# Supplementary Note: Side-Chain Replacements in an Antibody Fv Facing a BolA Family Regulator

## The starting interface

The target is a BolA family transcriptional regulator from a member of the Acidobacteriota; the sequence used may be a single domain of it. The binder is an antibody Fv with a heavy chain (HC) and a light chain (LC), each numbered sequentially from its first residue.

Target sequence: MTLKETVLTRLKETFPDAKMVLTDTTGTNDHWHLEIASDTFKGMSRVKQHQAIYKPLRDLIDSNQVHALKITTFTAENWPHG

Starting design, HC and LC: VH: EVQLQQSGPELVQPGASVKISCKTSGYTLTFFYMHWVKQSHGKSLEWIGGIFPGNGNTSYKQSFKDKATLTVDKSSSTAYMELNSLTSEDSAVYYCATEFEFYWGQGTLVTVSA VL: DILLTQSPAILSVSPGERVSFSCRASQSVGHYLHWFQQRINGSPRLLIEYVRILASGIPSRFSGSGSGTDFTLTINSVESEDIADYYCQQGALSHETFGSGTKLEIK

Structure prediction before any mutation:
Amino acid sequence: MTLKETVLTRLKETFPDAKMVLTDTTGTNDHWHLEIASDTFKGMSRVKQHQAIYKPLRDLIDSNQVHALKITTFTAENWPHG
Amino acid sequence: EVQLQQSGPELVQPGASVKISCKTSGYTLTFFYMHWVKQSHGKSLEWIGGIFPGNGNTSYKQSFKDKATLTVDKSSSTAYMELNSLTSEDSAVYYCATEFEFYWGQGTLVTVSA
Amino acid sequence: DILLTQSPAILSVSPGERVSFSCRASQSVGHYLHWFQQRINGSPRLLIEYVRILASGIPSRFSGSGSGTDFTLTINSVESEDIADYYCQQGALSHETFGSGTKLEIK
Repeated sequence: MTLKETVLTRLKETFPDAKMVLTDTTGTNDHWHLEIASDTFKGMSRVKQHQAIYKPLRDLIDSNQVHALKITTFTAENWPHG
Repeated sequence: EVQLQQSGPELVQPGASVKISCKTSGYTLTFFYMHWVKQSHGKSLEWIGGIFPGNGNTSYKQSFKDKATLTVDKSSSTAYMELNSLTSEDSAVYYCATEFEFYWGQGTLVTVSA
Repeated sequence: DILLTQSPAILSVSPGERVSFSCRASQSVGHYLHWFQQRINGSPRLLIEYVRILASGIPSRFSGSGSGTDFTLTINSVESEDIADYYCQQGALSHETFGSGTKLEIK
């Protein structure tokens, strides 16, 4: 299973309703941009949303498998991907 | 409330180094990519680089790779940028900003004088 | 790196006029284009993220449009508090780039 597949699988387990796009920003399989929408973010501050997303990925970040992760959260209304 | 408080202005001589601090509060520093931005007087904003505080990994604009060094101190919730070998071209206001771009520090004026 | 060119460098308009700010990218940035306002002696603040999403607390007279390489920030009816410099910014790649800026003046 690729690192991309591992990240998406963990996030889908944590946020089953999520719409997600994960982009390799450098082509090196370690710099990622996650775009994510989930109803579980309702009522959360943006800080809390980011914390909830990082939590299931912490070991990948700590082991430097994920070298950098940029996170953007959206509402379902503002989701920019079709 | 999220706050980014930067260190005060610096007056330095050419060839010296300066280390600017950006102390964070109201959130967990390690969860958020942090950017550093240069603004010379009367000029546009210029991205210097960023740091992922969770593991300390950095990314730099090519022109700043030999000029700037970004670090974090997790225990004090503070990010740092060190600028080396200063010239008059480095005189500017320097900002730290969070990855979601809602929070910027107040800026740090660096003046390099003869 | 991606160059962002803003035009014109200075816009001078009367209160209540509609004004548009142009940002052109040297290559496609998709929807990863943001707009910032910087008042004199202030830090930049986010106005619009991802081309058209209005940031929290920003008045509805601000809007964004465009795609790919050509982007526009619009103020439907300019107010005196809108005197500022305006910057576009891209985050499509791992390295961020800011545009050259447009200064808004009120006659």

Structures and outcomes alike are computed, not measured: each effect is called from the interface score of a structure prediction model, with no laboratory test behind it.

In the starting model, the first and third HC loops lie over a target helix containing Arg46, Val47, His50, Gln51 and Tyr54. HC Phe31 and HC Phe32 rest on this helix, and HC Phe102 sits by Arg46. The second HC loop reaches the neighboring stretch from Asn64 to Ala68, where HC Phe52 fills a greasy patch and HC Asn55 and HC Asn57 hydrogen-bond around His67. The light chain covers the target's strands. LC Tyr32 meets His33 and Glu35, LC Tyr50 meets Thr72 and Phe74, LC Ile53 meets Phe74 and Asn78, and LC Glu49 and LC Glu96 form salt bridges with Arg46 and Lys70.

Each variant below is built on the best design so far and takes its place only if it is predicted to improve on it.

## The helix face and the Thr72–Phe74 strand

The first variant combines HC Phe100Leu, in the third HC loop, with LC Tyr50Ser, in the second LC loop. What it does to predicted binding, relative to the starting design, is reduce it. HC Leu100 settles against target Arg46, Val47 and His50, where HC Phe100 had only grazed Val47 and His50. LC Ser50, however, loses the hydrogen bond to Thr72 and most of the contact with Phe74. Serine is probably too small to replace the tyrosine ring, though the pair does not separate the two effects. The starting design stays.

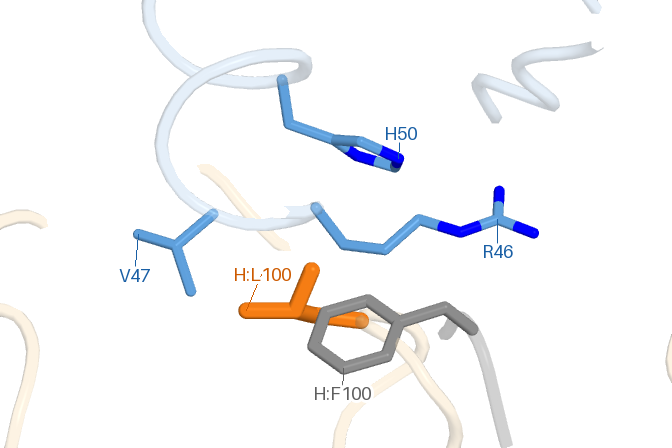
Close-up of HC Phe100Leu, with the old side chain in gray, the new one in orange, and target Arg46, Val47 and His50 in blue. The close-ups each come from a single predicted structure, whose polar contacts are dashed; only those that persist from model to model count as bonds in the text.

Next come HC Thr58Ile, at the end of the second HC loop, and LC Tyr50Trp. This variant shows far poorer predicted binding. The model no longer places the two partners together with confidence, so the new contacts cannot be read. HC Thr58 had no lasting contact to lose, whereas LC Tyr50 had its hydrogen bond to target Thr72 and its packing against Phe74. Tryptophan's greater bulk may not fit there, but the paired replacement leaves this open. Neither edit is kept.

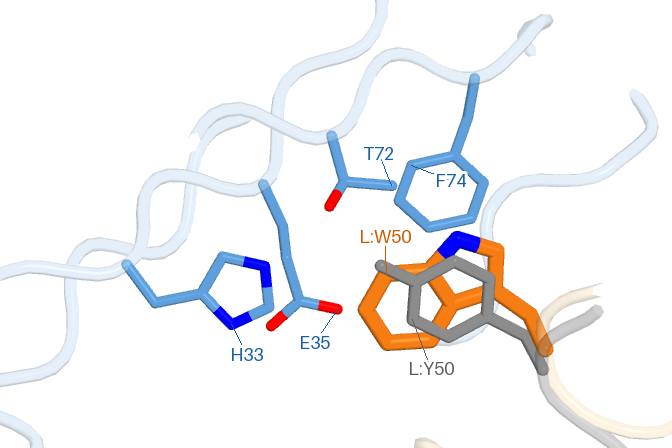
Close-up of LC Tyr50Trp, with target His33, Glu35, Thr72 and Phe74.

The following variant pairs HC Phe31Leu in the first HC loop with HC Asn55Thr in the second. If the binder undergoes both, its complex with the target is predicted to form more readily. HC Leu31 keeps what HC Phe31 had: packing on target Gln51 and Tyr54, and a hydrogen bond from its own backbone to Tyr54. HC Asn55 had bonded to the backbone of Val66 and His67; HC Thr55 keeps only the His67 bond but also packs on that residue. Threonine's methyl group may account for the added packing. HC Glu99 also gains a salt bridge with Lys70, so the gain cannot be assigned to one edit. Both replacements are carried forward.

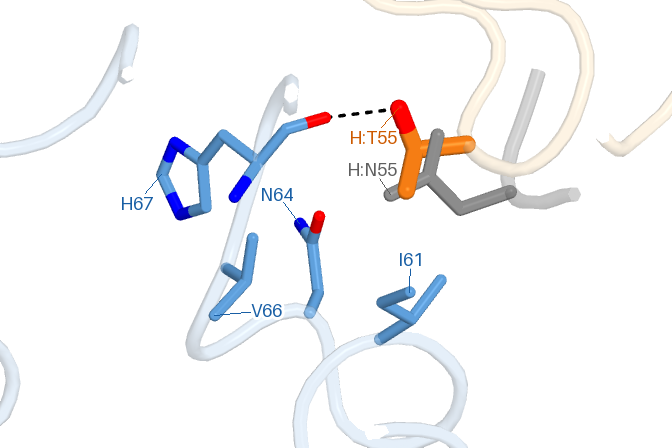
Close-up of HC Asn55Thr, with target Ile61, Asn64, Val66 and His67.

HC Glu101Gln and LC Tyr50Met are then tried together. What this variant does to binding, relative to the best design so far, is reduce it, according to the model. HC Glu101 had rested against target Arg46, and HC Gln101 hardly meets it. LC Met50 still packs on Phe74 but loses Thr72 altogether, including the hydrogen bond. Methionine has no hydroxyl group, a plausible part of the loss, as is the missing negative charge beside Arg46. The previous best remains in place.

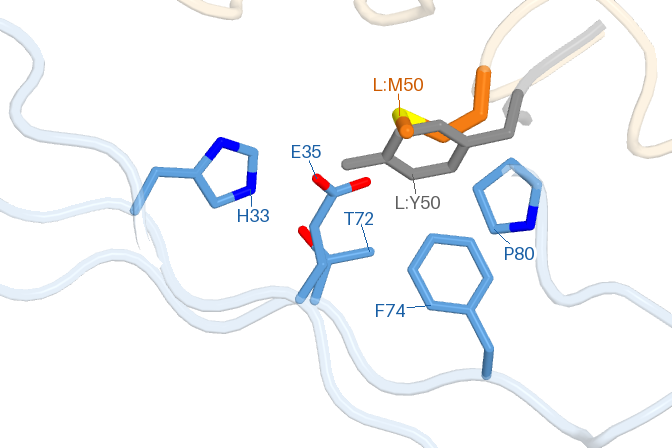
Close-up of LC Tyr50Met, with target His33, Glu35, Thr72, Phe74 and Pro80.

## The His67 stretch and the Lys70 contact

HC Asn57Thr, in the second HC loop, is joined by LC His95Thr, in the third LC loop. The variant shows essentially unchanged predicted binding. HC Asn57 had bonded to target Asn64 and to the backbone of His67; HC Thr57 keeps the His67 bond, drops Asn64 and adds packing on His31. Position LC 95 has no lasting target contact before or after. The salt bridge between HC Glu99 and Lys70 also disappears, while HC Phe52 regains Ile61. These exchanges seem to balance. The pair is not adopted.

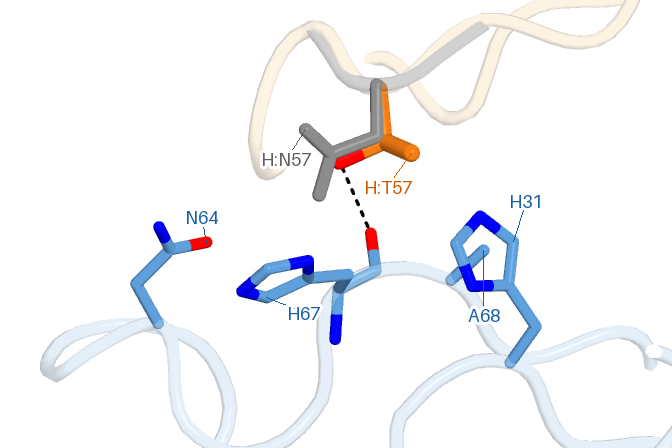
Close-up of HC Asn57Thr, with target His31, Asn64, His67 and Ala68.

The next variant carries HC Tyr33Asp in the first HC loop and HC Glu99Phe in the third. If the binder undergoes these replacements, its complex is expected to form less readily. HC Tyr33 had only brushed target Ala68, and HC Asp33 has no steady partner. HC Glu99 had held Lys70 by packing and a salt bridge, and HC Phe99 does neither. An uncharged ring cannot replace that charge pairing, but its loss went unpunished in the preceding variant, so it is not a sufficient explanation. Both edits are set aside.

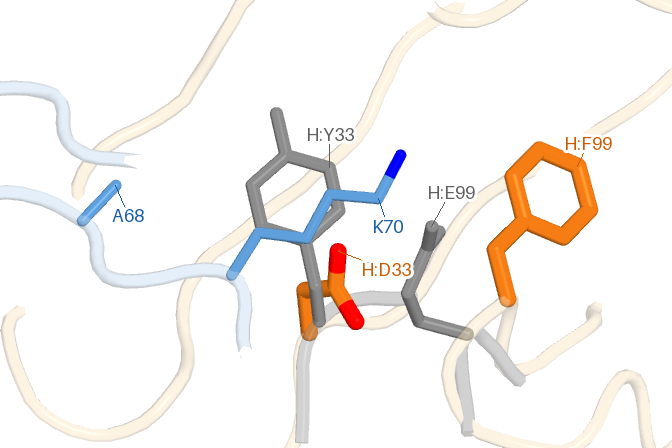
Close-up of HC Glu99Phe and HC Tyr33Asp, with target Ala68 and Lys70.

HC Glu99Met now appears with LC Tyr32Gly, in the first LC loop. What this variant does to predicted binding is reduce it. HC Met99 turns from target Lys70 to Arg46 and Val47, so it still has contacts. LC Tyr32 had packed on His33 and Glu35 and hydrogen-bonded to Glu35; LC Gly32 touches nothing, and nearby LC His31 also loses its bond to Glu35. Glycine has no side chain with which to cover this area, a likely contributor to the drop. The best design so far is unchanged.

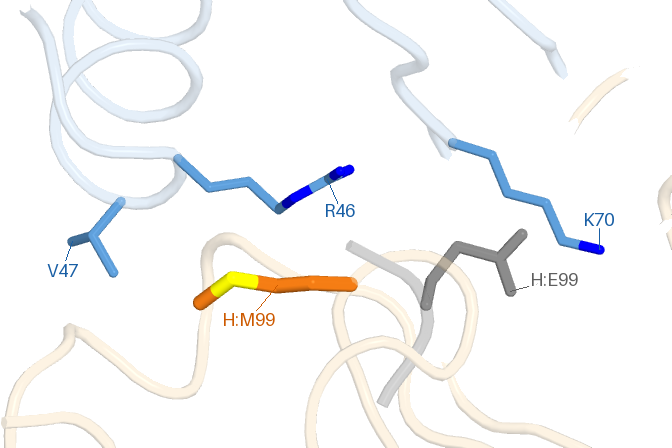
Close-up of HC Glu99Met, with target Arg46, Val47 and Lys70.

Two light-chain edits follow, LC Tyr50Thr and LC Ser94Arg. The variant shows far poorer binding in the prediction, and the arrangement of the complex becomes too uncertain to interpret. Beforehand, LC Tyr50 had its usual bond to target Thr72 and packing on Phe74, while LC Ser94 lay only at the margin of Thr25 and Thr26. Threonine has a hydroxyl group but no aromatic ring, which may leave Phe74 poorly covered. The effect of the new arginine cannot be separated from this. Neither goes forward.

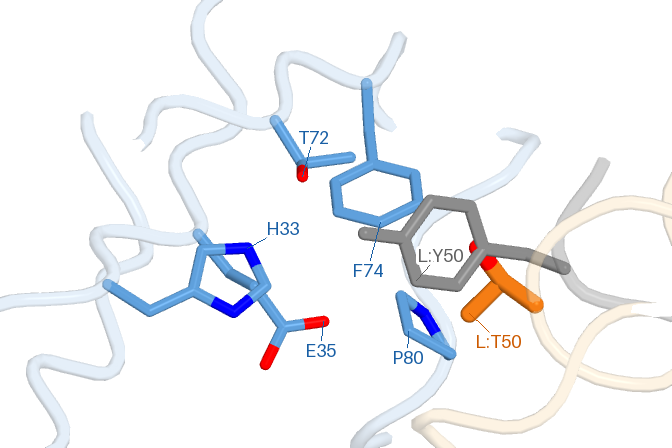
Close-up of LC Tyr50Thr, with target His33, Glu35, Thr72, Phe74 and Pro80.

HC Leu31Val and HC Thr58Val come next. If the binder undergoes both, its complex is predicted to form about as readily as before. HC Leu31 had packed on target Gln51 and Tyr54 and bonded to Tyr54 through its backbone; HC Val31 gives these up and rests on His50. HC Thr58 loses a marginal contact with His31. Elsewhere, HC Asn57 exchanges its bonds to Asn64 and the His67 backbone for one to His31. Valine is a smaller greasy residue, and the surrounding contacts appear to adjust. The pair is not retained.

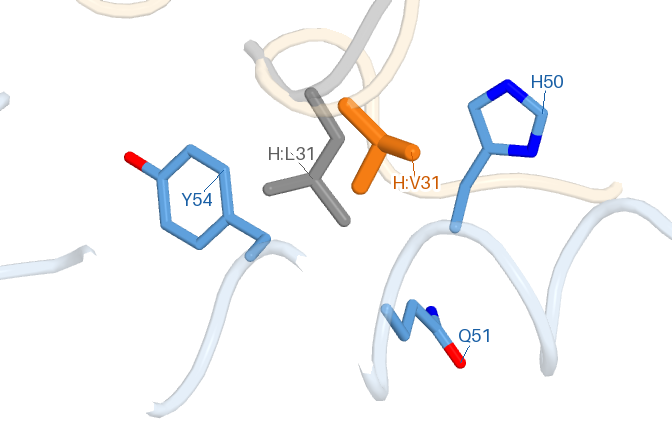
Close-up of HC Leu31Val, with target His50, Gln51 and Tyr54.

HC Thr55Asn, which restores the starting residue, is combined with HC Glu99Asp. What this variant does to binding, by prediction, is reduce it. HC Asn55 keeps the bond to the backbone of target His67 but loses the packing on that residue. HC Asp99 keeps the salt bridge with Lys70 and likewise loses its packing. Aspartate's shorter side chain may explain the second loss; which loss matters more is unresolved. HC Thr55 and HC Glu99 stay.

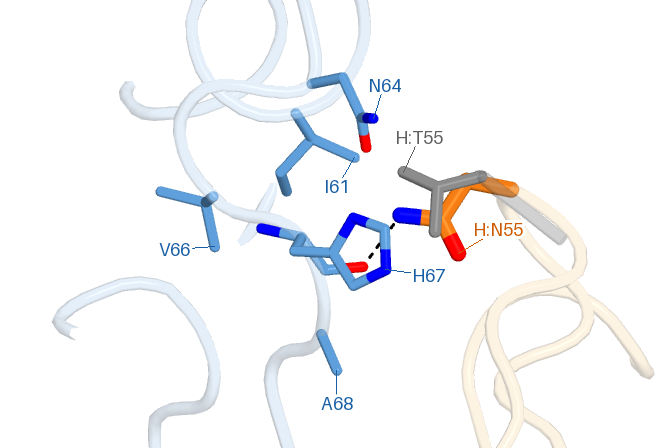
Close-up of HC Thr55Asn, with target Ile61, Asn64, Val66, His67 and Ala68.

## The Lys70 strand and the helix around His50

The next variant joins HC Leu31Glu with LC Glu96Tyr, in the third LC loop. It shows better predicted binding. HC Glu31 keeps the backbone bond and packing at target Tyr54, leaves Gln51, and forms a salt bridge with Arg58. LC Glu96 had its own salt bridge with Lys70; LC Tyr96 only skims that lysine. The new charge pairing at Arg58 is a reasonable explanation for the gain, but HC Phe52 also regains Ile61, and the two edits are not tested apart. Both are carried forward.

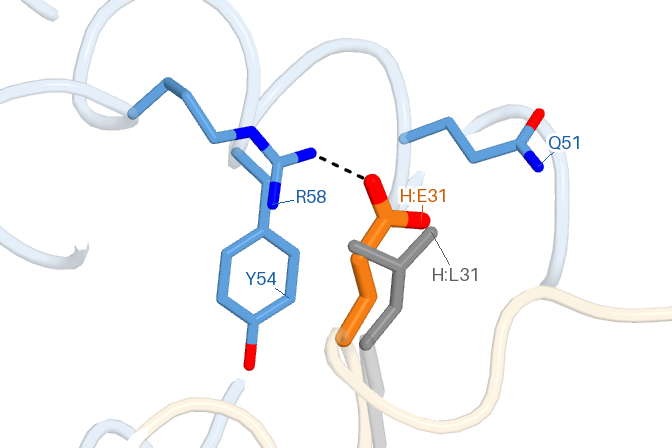
Close-up of HC Leu31Glu, with target Gln51, Tyr54 and Arg58.

LC Ile53Asp, in the second LC loop, is tried with LC Tyr96Lys. If the binder undergoes these replacements, its complex is predicted to form far less readily, and no dependable arrangement emerges. LC Ile53 had packed on target Phe74 and Asn78, and LC Tyr96 had lain near Lys70. Charge is the likely problem: aspartate is a poor match for Phe74, and a second lysine would repel Lys70. The share of each is unknown. The best design so far stands.

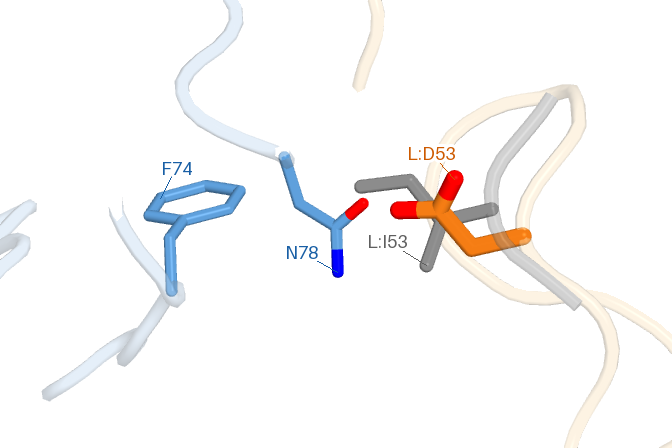
Close-up of LC Ile53Asp, with target Phe74 and Asn78.

HC Phe32Tyr and LC Tyr96Phe each differ from the old residue by a single hydroxyl group. What the variant does to predicted binding is reduce it, and by a large margin. HC Tyr32 keeps its packing on target His50 and even adds a hydrogen bond to it. LC Phe96 loses the slight contact with Lys70, and HC Phe52 loses Tyr54 and Ile61. These changes do not clearly account for so large a fall. Both positions revert.

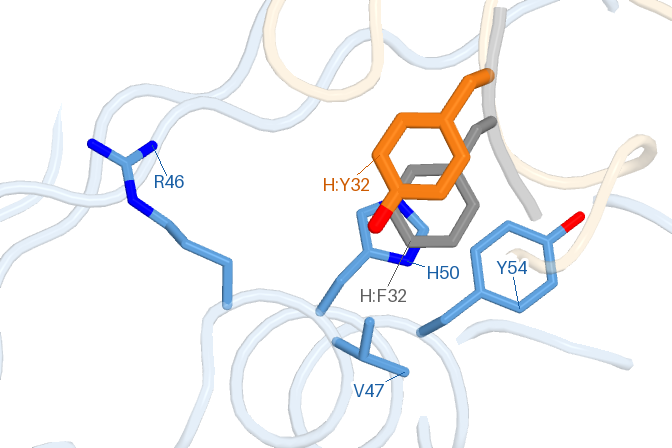
Close-up of HC Phe32Tyr, with target Arg46, Val47, His50 and Tyr54.

HC Phe52Leu and LC Tyr50Arg alter two heavily used positions at once. The variant shows far poorer predicted binding, with the placement of the partners lost. HC Phe52 had covered target Tyr54, Ile61, His67, Ala68 and Leu69; LC Tyr50 had bonded to Thr72 and packed on Phe74 and Pro80. Both replacements remove an aromatic ring from a largely greasy contact, a likely reason for the fall, though not one that can be divided between them. Neither is kept.

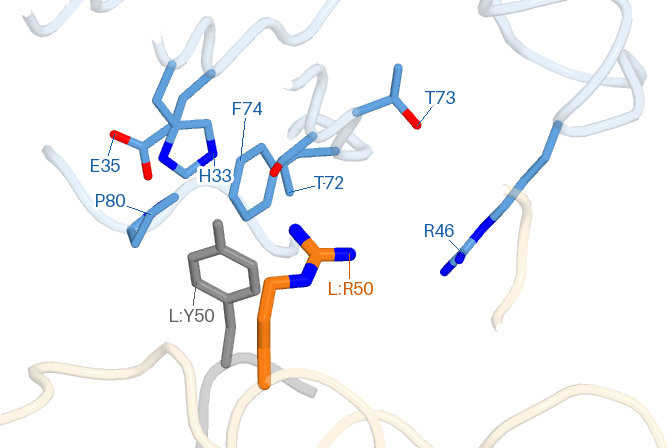
Close-up of LC Tyr50Arg, with target His33, Glu35, Arg46, Thr72, Thr73, Phe74 and Pro80.

## The light-chain edge and the first heavy-chain loop

HC Tyr33Phe is paired with LC Ile53Met. If the binder undergoes both, its complex is expected to form less readily. Yet HC Phe33 packs on target Leu69 and Lys70 as well as Ala68, and LC Met53 keeps the contacts with Phe74 and Asn78. The losses lie elsewhere: HC Phe52 leaves Tyr54, LC Tyr50 leaves Pro80 and LC Ser94 leaves Thr25. The contacts at the edited positions therefore do not explain the result. The earlier residues remain.

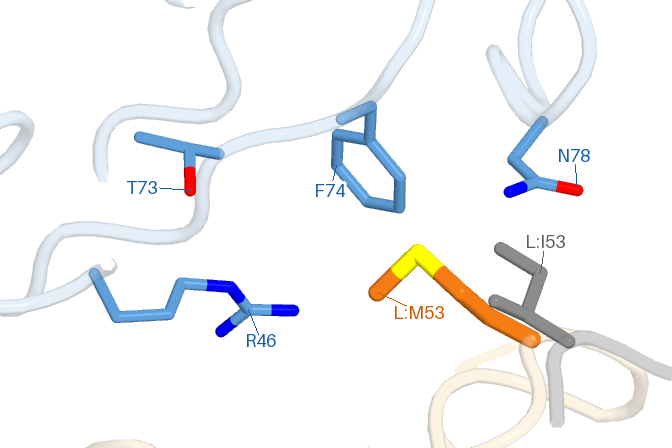
Close-up of LC Ile53Met, with target Arg46, Thr73, Phe74 and Asn78.

HC Phe100Leu returns, this time with LC Tyr50Met. What the variant does to binding, relative to the best design so far, is reduce it greatly, in the model's estimate. HC Leu100 keeps the packing of HC Phe100 on target Arg46 and Val47. LC Met50 still packs on Thr72 and Phe74 but loses the hydrogen bond to Thr72 and the contact with Pro80. The missing hydroxyl group again offers a partial explanation, while any cost of the leucine remains hidden. Both edits are dropped.

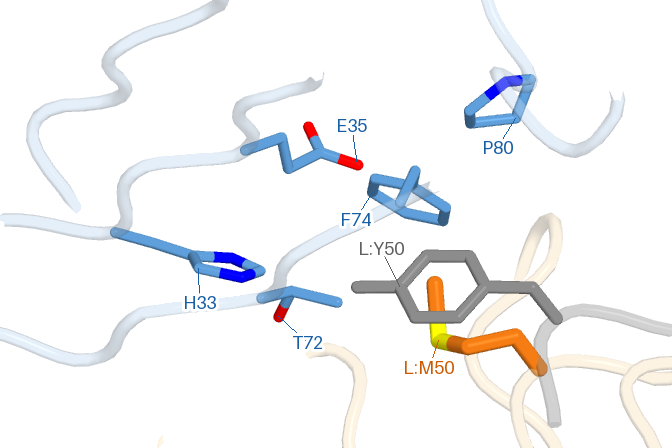
Close-up of LC Tyr50Met, with target His33, Glu35, Thr72, Phe74 and Pro80.

LC Glu49Asp, in the framework, is tested with LC Ser94Asn. The variant shows about the same predicted binding. LC Asp49 loses the salt bridge that LC Glu49 made with target Arg46, perhaps because its side chain is shorter. LC Asn94 packs on Thr25 just as the serine did. In this model, then, the Arg46 salt bridge can go without a visible penalty. The pair is not taken up.

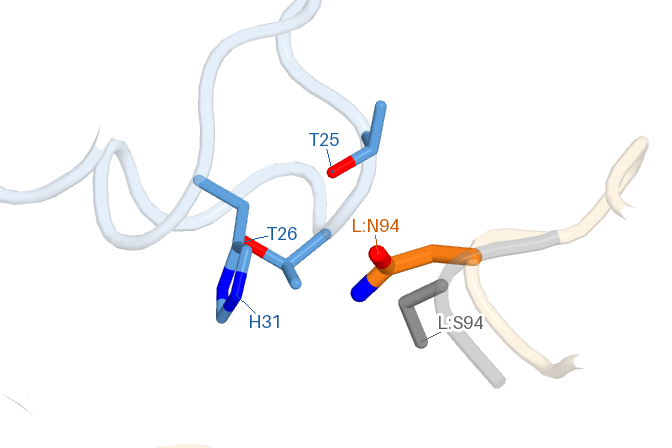
Close-up of LC Ser94Asn, with target Thr25, Thr26 and His31.

HC Phe32Leu and HC Tyr33Asn change neighbors in the first HC loop. If the binder undergoes both, its complex is predicted to form more readily. HC Leu32 still packs on target His50. HC Tyr33 had packed on Ala68, whereas HC Asn33 hydrogen-bonds to the backbone of Leu69. HC Glu31 exchanges its salt bridge with Arg58 for a hydrogen bond and packing at Gln51. Asparagine's polar side chain suits the new backbone bond, a plausible source of the gain, though the leucine may share it. Both replacements are adopted.

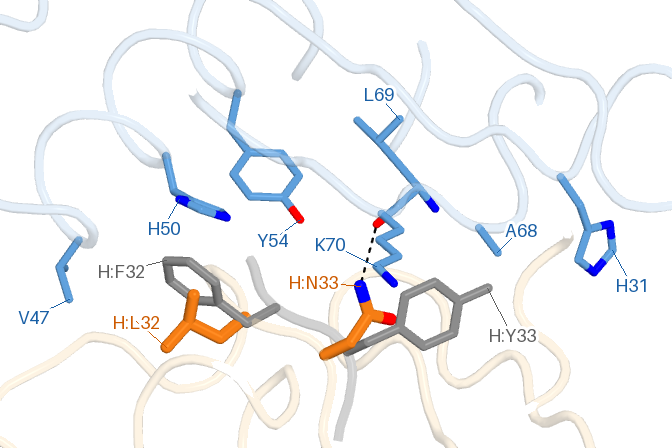
Close-up of HC Tyr33Asn and HC Phe32Leu, with target His31, Val47, His50, Tyr54, Ala68, Leu69 and Lys70.

## The final design

This last variant is the best overall, and its predicted binding is far better than that of the starting design. It carries HC Phe31Glu, HC Phe32Leu, HC Tyr33Asn, HC Asn55Thr and LC Glu96Tyr. Confidence in its modelled interface is moderate, and whether it binds in reality is unknown.

Final design, HC and LC: VH: EVQLQQSGPELVQPGASVKISCKTSGYTLTELNMHWVKQSHGKSLEWIGGIFPGTGNTSYKQSFKDKATLTVDKSSSTAYMELNSLTSEDSAVYYCATEFEFYWGQGTLVTVSA VL: DILLTQSPAILSVSPGERVSFSCRASQSVGHYLHWFQQRINGSPRLLIEYVRILASGIPSRFSGSGSGTDFTLTINSVESEDIADYYCQQGALSHYTFGSGTKLEIK

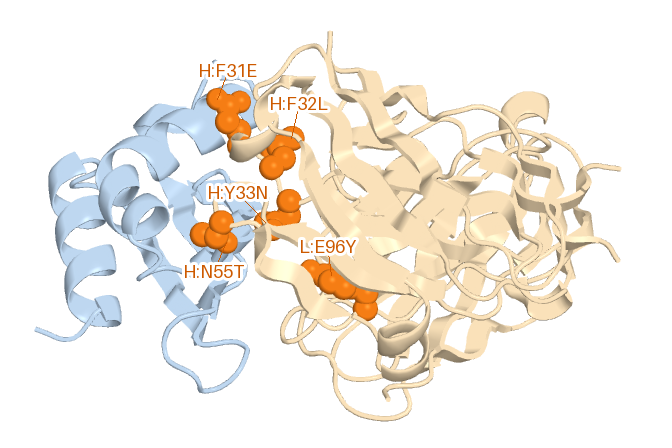
The whole final complex, with the target in pale blue, the binder in pale orange, and the side chains that differ from the start as orange spheres.

## What this target wants from a binder

The predictions favor an aromatic residue with a hydroxyl group at LC 50, facing target Thr72 and Phe74. Every variant that replaces this tyrosine, whether with serine, threonine, methionine, tryptophan or arginine, is predicted to be worse, although always alongside a second edit. LC Ile53 is best left greasy: aspartate accompanies a collapse of the model, and even methionine accompanies a decline. LC Tyr32 appears useful against His33 and Glu35, on the evidence of one paired variant.

On the heavy chain, HC Phe52 is the broad greasy anchor over Tyr54, Ile61 and the His67–Leu69 stretch, and its one replacement coincides with a lost pose. Threonine at HC 55 is favored over asparagine, both when introduced and when reversed, each time with a partner edit. The first HC loop accepts more variety. Position 31 tolerates several side chains, with glutamate in the best design, while leucine at 32 and asparagine at 33 are favored as a pair. Aspartate or phenylalanine at 33 accompanies poorer predictions.

Salt bridges deserve less faith than their appearance suggests. Those from HC Glu99 to Lys70 and from LC Glu49 to Arg46 can each vanish with little predicted change, and LC Glu96 gives way to tyrosine in an improved variant. Even so, replacing HC Glu99 directly never helps here, and lysine or phenylalanine at LC 96 accompanies a steep decline. What the predictions advise against, above all, is disturbing the LC Tyr50 contact or placing a charge against Phe74.